The site on this bacterial DUF2294 family protein poses a problem of mixed charge. An antibody must accommodate helical lysines, a cluster of aspartates and exposed loop backbone, with little hydrophobic surface to repay the cost of stripping water from these groups. Nothing here was measured: the structures are computed, and every binding outcome is inferred from them.

Target sequence: MSFYTVIKTQLKNKKYLIAALAELKKRGEITNYVQQKNKIEVDRDGDLINITTAKTGEQQVEGDNRVVRAFSDRLKQMYALESIKDNLPLDFEIAVENETGGEIQILLKG

Starting antibody Fv: VH: EVQLVQSGAEVKKPGESLKISCKGSGYTFTDNFIGWVRQMPGKGLEWMGMIFPSQSYTRYSPSFQGQVTISADKSITTAYLQWSSLKASDTAMYYCARIGNNIKNRAMDPWGQGTLVTVSS VL: DIVMTQTPLSSPVTLGQPASISCRSSQSLLGSIGINFLSWLQQRPGQPPRLLIYKASDRASGVPDRFSGSGAGTDFTLKISRVEAEDVGVYYCMQLKKYPYTFGGGTKVEIK

Structure prediction before any mutation:
Amino acid sequence: MSFYTVIKTQLKNKKYLIAALAELKKRGEITNYVQQKNKIEVDRDGDLINITTAKTGEQQVEGDNRVVRAFSDRLKQMYALESIKDNLPLDFEIAVENETGGEIQILLKG
Amino acid sequence: EVQLVQSGAEVKKPGESLKISCKGSGYTFTDNFIGWVRQMPGKGLEWMGMIFPSQSYTRYSPSFQGQVTISADKSITTAYLQWSSLKASDTAMYYCARIGNNIKNRAMDPWGQGTLVTVSS
Amino acid sequence: DIVMTQTPLSSPVTLGQPASISCRSSQSLLGSIGINFLSWLQQRPGQPPRLLIYKASDRASGVPDRFSGSGAGTDFTLKISRVEAEDVGVYYCMQLKKYPYTFGGGTKVEIK
Repeated sequence: MSFYTVIKTQLKNKKYLIAALAELKKRGEITNYVQQKNKIEVDRDGDLINITTAKTGEQQVEGDNRVVRAFSDRLKQMYALESIKDNLPLDFEIAVENETGGEIQILLKG
Repeated sequence: EVQLVQSGAEVKKPGESLKISCKGSGYTFTDNFIGWVRQMPGKGLEWMGMIFPSQSYTRYSPSFQGQVTISADKSITTAYLQWSSLKASDTAMYYCARIGNNIKNRAMDPWGQGTLVTVSS
Repeated sequence: DIVMTQTPLSSPVTLGQPASISCRSSQSLLGSIGINFLSWLQQRPGQPPRLLIYKASDRASGVPDRFSGSGAGTDFTLKISRVEAEDVGVYYCMQLKKYPYTFGGGTKVEIK
């Protein structure tokens, strides 16, 4: 038995949300995403996940309980990565970016 | 009417390059995938890969990764399949087909008429 | 990759009699929204493939109602209630759930 589940997130910035979705698509982790007037529809290998915006601006990740938690966690991870990449101090660069055991590790150099 | 019209039959020699085309009309080209399918003489259908033209997002079947290049030109609503160096084993019929981006209606429809590629010495 | 297995490989049928084709997938084709990502294609001699059925049971536009699809999960069936001469050809199942997409080996329907 499955349930439709809504996961509230602290993700507010649409720029990083879209960049995260684009990266997940590039990596083959989702088939596609479609921006609509009031939501983003994510096709994750035949599992529909909807991303909606709360009145306060935070994103909500909605779908079948069997898939939505894992996707939400992955989306948050990728959103954070895109935010870090966009906000590096001028005198820093990414030297190493690794993914091991479901964690993304970034080494900076100055 | 939604149509995919492919370029004409090709007769080539091993080692030559080739780029065949699939022109879509009657629908929003950039909102749909175009898939490529090979059918070797007397054989079944084989998935080669697909492209989402609006972002030039391309996925290949592992069997075809590095063997062909899939591309698209949005300005003329055309997808391409190309080889840098043909082999005799590339002799086959090649089909393109549209794949809808809507998860609720995902299907391969319509299909192009096919492009016969013959590669022989 | 999801392996698609079709049976029979060949189906000789008397005109006006039914035909039934089976397709089995190595993994479930059922998505979270209740859709089975299974299509049936027809390829008449000398012609490109044509979509008959998608979502396991939905007929494509222009497909006669003598064609019906059923099944879910890993087991699917295409039925032709009364085979006509123009139904001669090869029928393929295809999954569109998990990349890379894959086809069954095909079933040749012919008039005996």

Residues are numbered sequentially along each chain, not by an antibody scheme. Each variant is compared with the parent, meaning the best design so far.

## Heavy-chain R106N

The CDR-H3 swap R106N is predicted to impair binding severely. In the parent, the arginine forms a salt bridge with target D43, whereas the variant has no reliable modelled pose. Asparagine is shorter and neutral, so it probably lacks both the reach and the charge that this aspartate favors. Arginine stays.

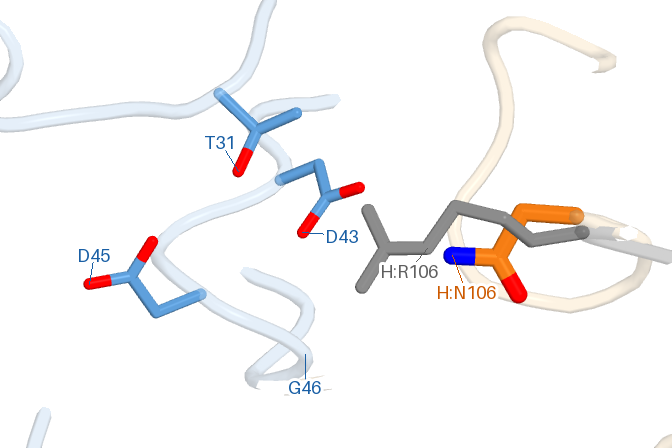
Heavy-chain R106N is overlaid on the parent's pose, with the old side chain gray, the new one orange, and target T31, D43, D45 and G46 blue. Only one of the repeated predictions is pictured each time, with dashes for its possible hydrogen bonds; the text goes by what most predictions agree on, which may be fewer bonds.

## Heavy-chain I103L/light-chain G31N

Together, heavy-chain I103L and light-chain G31N are predicted to impair binding greatly. The CDR-H3 isoleucine rests against target D43, G46 and L48, while the CDR-L1 glycine only grazes target G46 and D47. The variant cannot be placed with confidence. Altered branching or a new side chain in place of glycine could spoil the fit, but the pair does not tell us which. Neither is kept.

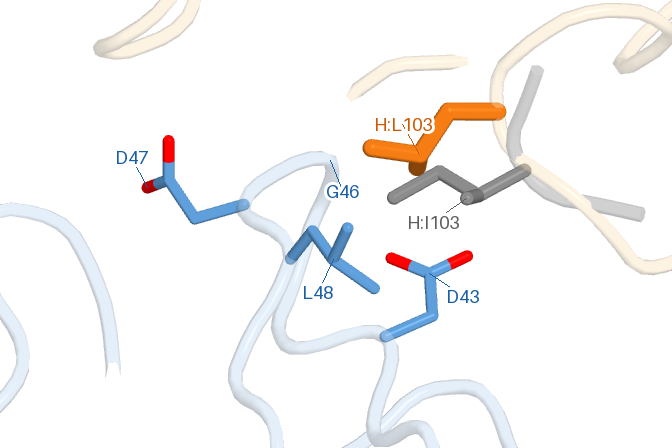
Heavy-chain I103L is shown with target D43, G46, D47 and L48.

## Heavy-chain K104R/light-chain S32R

Combining heavy-chain K104R with light-chain S32R is predicted to impair binding. The CDR-H3 lysine has no lasting target contact. The CDR-L1 serine, however, hydrogen-bonds to target D47 and the backbone of G46 and L48, and lies against D64. Arginine may be too large for this niche despite its attractive charge, though with two swaps and no dependable pose the cause stays open. The parent stands.

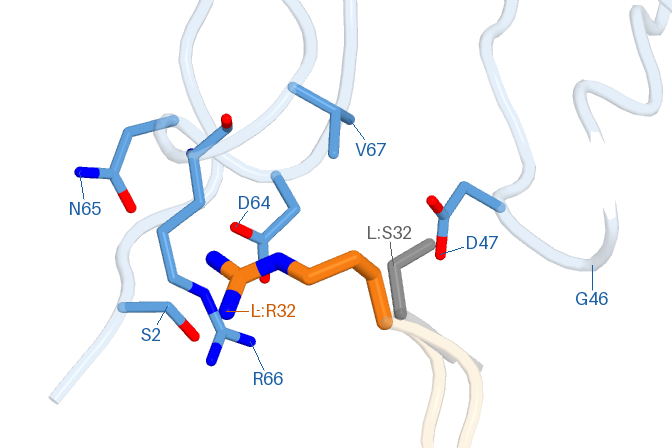
Light-chain S32R is overlaid on the parent's pose near target G46, D47, D64 and R66.

## Light-chain G31Q

On its own, light-chain G31Q is predicted to impair binding sharply. Glycine scarcely meets target G46 and D47, yet glutamine leaves no convincing pose and is dropped. A residue can matter without making many contacts: glycine may leave room, or allow a backbone shape that positions neighboring light-chain S32.

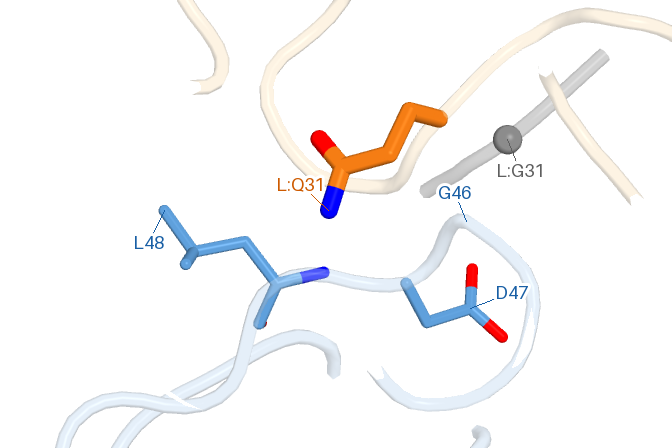
Light-chain G31Q appears beside target G46, D47 and L48.

## Heavy-chain Y57V

In CDR-H2, Y57V is predicted to improve binding greatly. Tyrosine lies against target K25 and hydrogen-bonds to its backbone. Valine instead touches target K26, while heavy-chain Q55 gains packing against target K25. The smaller side chain may let the loop settle better against the helix, outweighing the lost hydrogen bond. This variant becomes the parent.

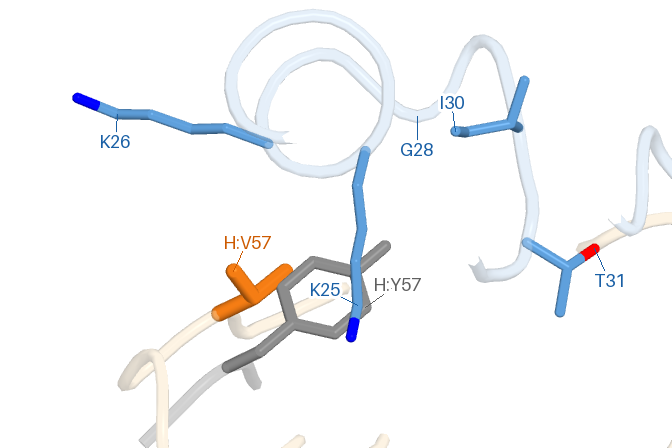
Heavy-chain Y57V is shown with target K25, K26 and G28.

## Light-chain K97N

The CDR-L3 swap K97N is predicted to impair binding substantially. The parent's lysine donates a hydrogen bond to the backbone of target D45, and the variant's pose is uncertain. Asparagine probably cannot reach as far, and it removes a positive charge beside an acidic loop. Lysine is retained.

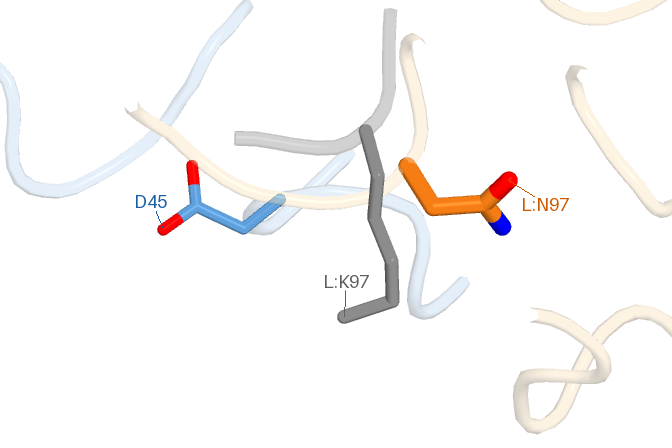
Light-chain K97N is drawn next to target D45.

## Heavy-chain F33I

With F33I in CDR-H1, predicted binding is about unchanged. Phenylalanine covers target T31 and N32, whereas isoleucine makes no persistent contact. Elsewhere, heavy-chain F52 gains packing on target N32, and heavy-chain R59 gains hydrogen bonds to the backbone of target K25 and I30. These may offset the loss, but the swap is not carried forward.

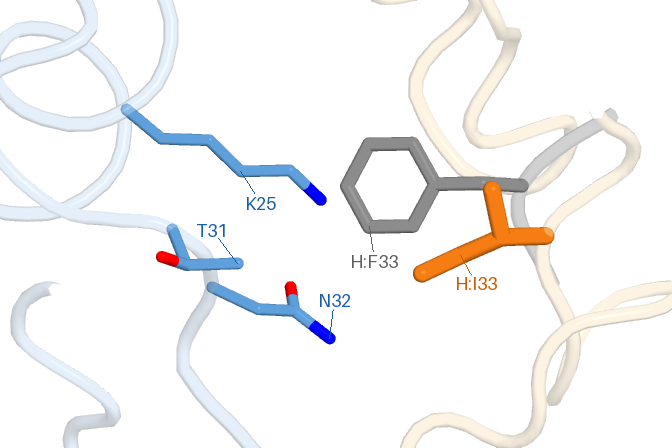
Heavy-chain F33I appears with target K25, T31 and N32.

## Light-chain G31I

Light-chain G31I is predicted to impair binding heavily. Glycine sits at the edge of target G46 and D47, and no trustworthy pose emerges with isoleucine. Polar and hydrophobic replacements have now fared alike, suggesting that size or backbone freedom matters more than polarity. Glycine remains.

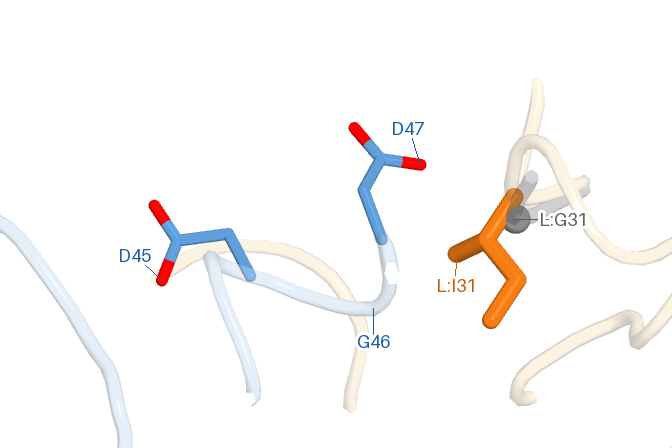
Light-chain G31I is superimposed on the parent's pose beside target D45, G46 and D47.

## Heavy-chain R59K/light-chain G31Q

Pairing heavy-chain R59K with light-chain G31Q is predicted to impair binding severely. The CDR-H2 arginine touches target G28 and hydrogen-bonds to its backbone, while the glycine skirts target G46 and D47. The variant has no reliable pose and is set aside. G31Q alone was very costly in an earlier parent, so this result says little about lysine.

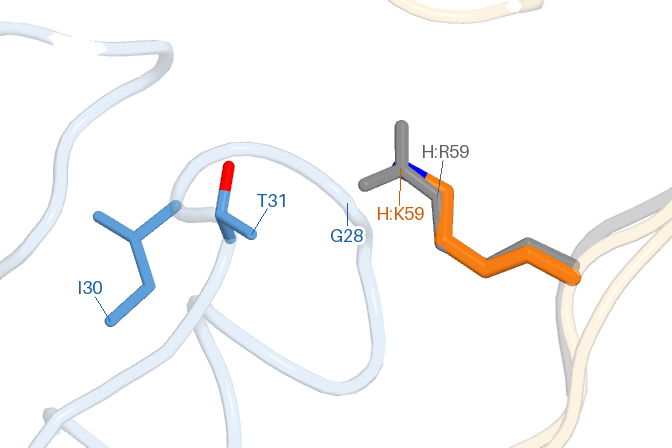
Heavy-chain R59K is overlaid on the parent's pose near target G28, I30 and T31.

## Heavy-chain F33L

The heavy-chain swap F33L is predicted to impair binding greatly. Leucine gives up the ring's contacts with target T31 and N32, and heavy-chain Q55 loses its packing against target K25. Isoleucine also loses the ring's contacts, yet without a penalty, so the difference may lie in how neighboring residues adjust. Phenylalanine stays.

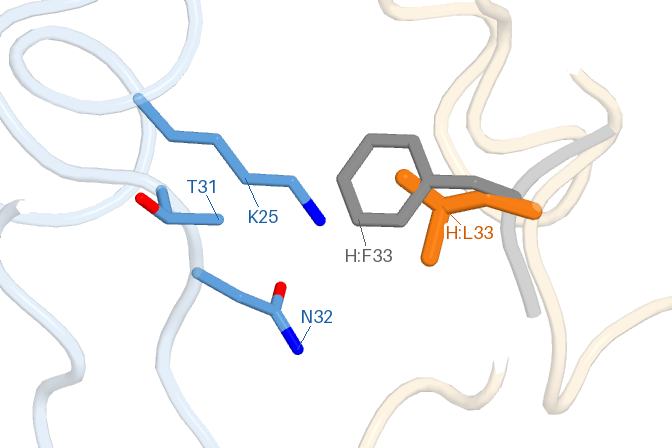
Heavy-chain F33L is shown with target K25, T31 and N32.

## Heavy-chain F52D

F52D, in CDR-H2, is predicted to improve binding. Phenylalanine simply leans on target K25, while aspartate keeps that contact and adds a salt bridge. Lysine offers both a hydrocarbon stem and a charged tip, and pairing with the tip probably explains the gain. F52D joins Y57V in the parent.

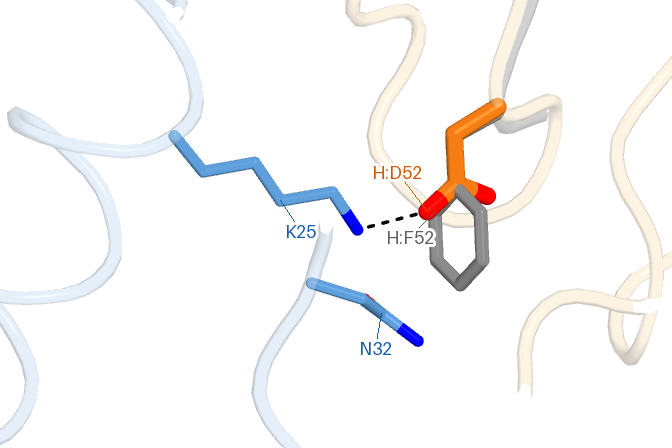
Heavy-chain F52D is drawn beside target K25 and N32.

## Heavy-chain Q55F

In the same loop, Q55F is predicted to impair binding. Glutamine hydrogen-bonds to target K25 and Y33. Phenylalanine touches both but cannot make those bonds, and heavy-chain V57 loses the contact it has with target K25 in the current parent. Packing alone seems a poor substitute for polar pairing here, and the swap is dropped.

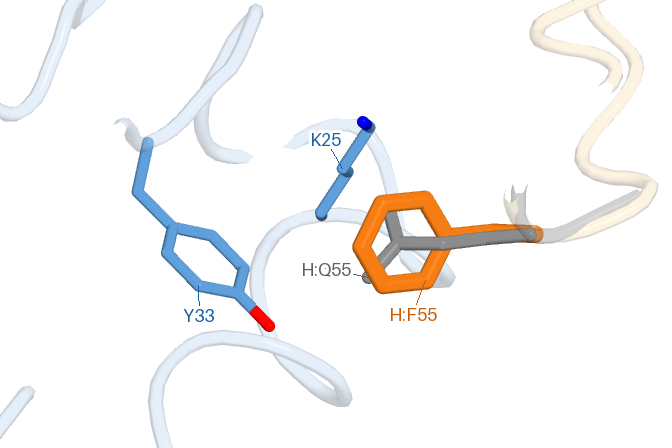
Heavy-chain Q55F appears with target K25 and Y33.

## Heavy-chain F33T/I103R

The double swap F33T/I103R is predicted to impair binding sharply. In the parent, phenylalanine covers target T31 and N32, and isoleucine fits against target D43, G46, D47 and L48. The variant cannot be confidently placed. Losing the ring or crowding in a long arginine could each contribute. Neither swap is kept.

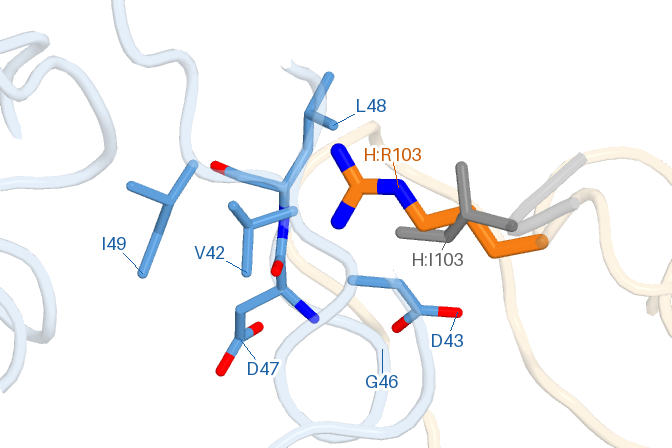
Heavy-chain I103R is overlaid on the parent's pose near target D43, G46, D47 and L48.

## Heavy-chain Q55D/light-chain K98T

The combination of heavy-chain Q55D and light-chain K98T is predicted to improve binding. Aspartate trades glutamine's hydrogen bonds to target K25 and Y33 for a salt bridge with K25, which now pairs with both heavy-chain D52 and D55. In CDR-L3, the lysine only brushes target D45, and threonine has no consistent contact. Meanwhile, heavy-chain R59 gains a salt bridge with target D45. Better charge pairing is a plausible cause, but neither swap can take sole credit. Both enter the parent.

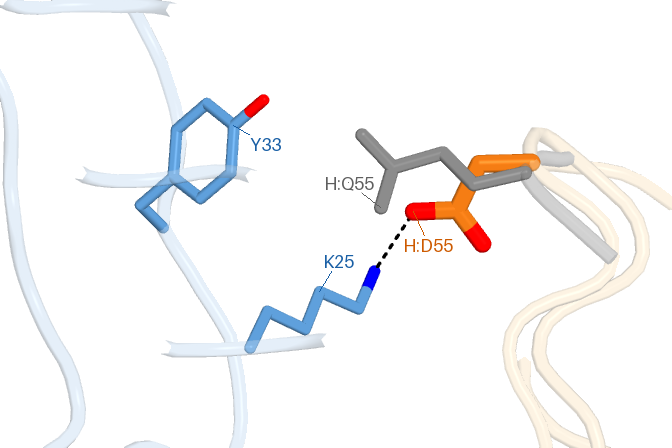
Heavy-chain Q55D is shown with target K25 and Y33.

## Light-chain S32M

Light-chain S32M is predicted to impair binding. Methionine keeps a backbone hydrogen bond to target D47 and touches D47, D64 and R66, but serine's bonds to the backbone of target G46 and L48 disappear. Light-chain K97 also loses its bond to target D45. The bulkier side chain probably disturbs this close approach, and serine stays.

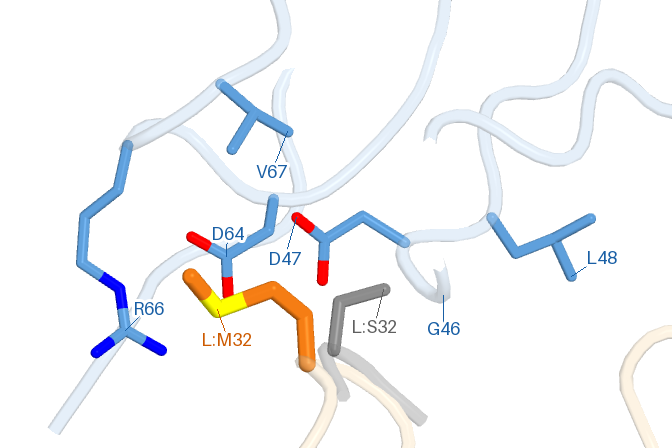
Light-chain S32M appears among target G46, D47, L48, D64 and R66.

## Heavy-chain R59T

Heavy-chain R59T leaves predicted binding essentially level. Threonine loses arginine's contacts with target G28 and its salt bridge with target D45, while light-chain Y99 gains packing against target G28. That may compensate, or the arginine's bonds may add little net benefit. The parent is unchanged.

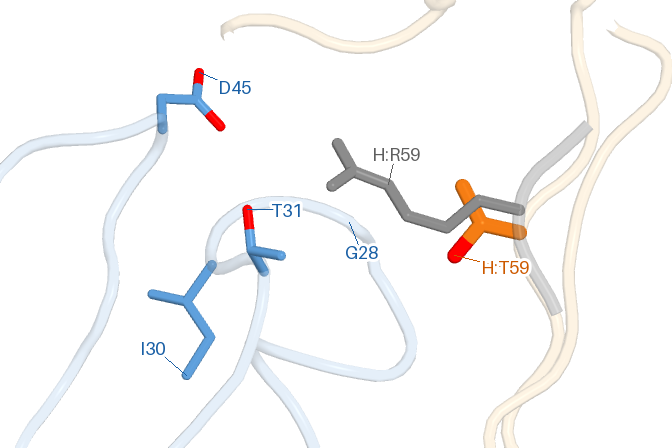
Heavy-chain R59T is drawn with target G28, I30, T31 and D45.

## The resulting design

The best design carries heavy-chain F52D/Q55D/Y57V and light-chain K98T, which together are predicted to improve binding greatly over the start.

Final sequence: VH: EVQLVQSGAEVKKPGESLKISCKGSGYTFTDNFIGWVRQMPGKGLEWMGMIDPSDSVTRYSPSFQGQVTISADKSITTAYLQWSSLKASDTAMYYCARIGNNIKNRAMDPWGQGTLVTVSS VL: DIVMTQTPLSSPVTLGQPASISCRSSQSLLGSIGINFLSWLQQRPGQPPRLLIYKASDRASGVPDRFSGSGAGTDFTLKISRVEAEDVGVYYCMQLKTYPYTFGGGTKVEIK

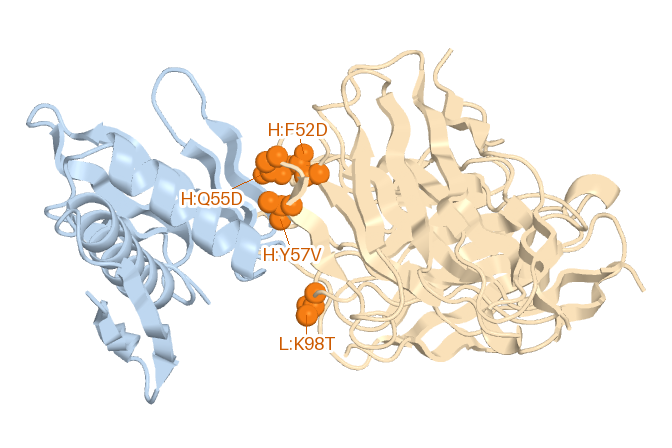
The whole complex shows the target in pale blue and the antibody in pale orange, with side chains that differ from the start as orange spheres.

The predictions favor matching charge locally. Target K25 suits aspartates at heavy-chain 52 and 55, with a compact valine at 57. The acidic patch favors long, positive side chains, with heavy-chain R106 reaching target D43 and light-chain K97 reaching the backbone of target D45. Heavy-chain I103 and light-chain I33 and F37 supply hydrophobic packing around target G46 and L48, where small light-chain G31 and S32 appear to permit close backbone hydrogen bonding.

The predictions argue against bulk at light-chain 31 or 32, asparagine at heavy-chain 106 or light-chain 97, and phenylalanine at heavy-chain 55. Heavy-chain 59 tolerates threonine, and heavy-chain 33 accepts phenylalanine or isoleucine but fares poorly with leucine.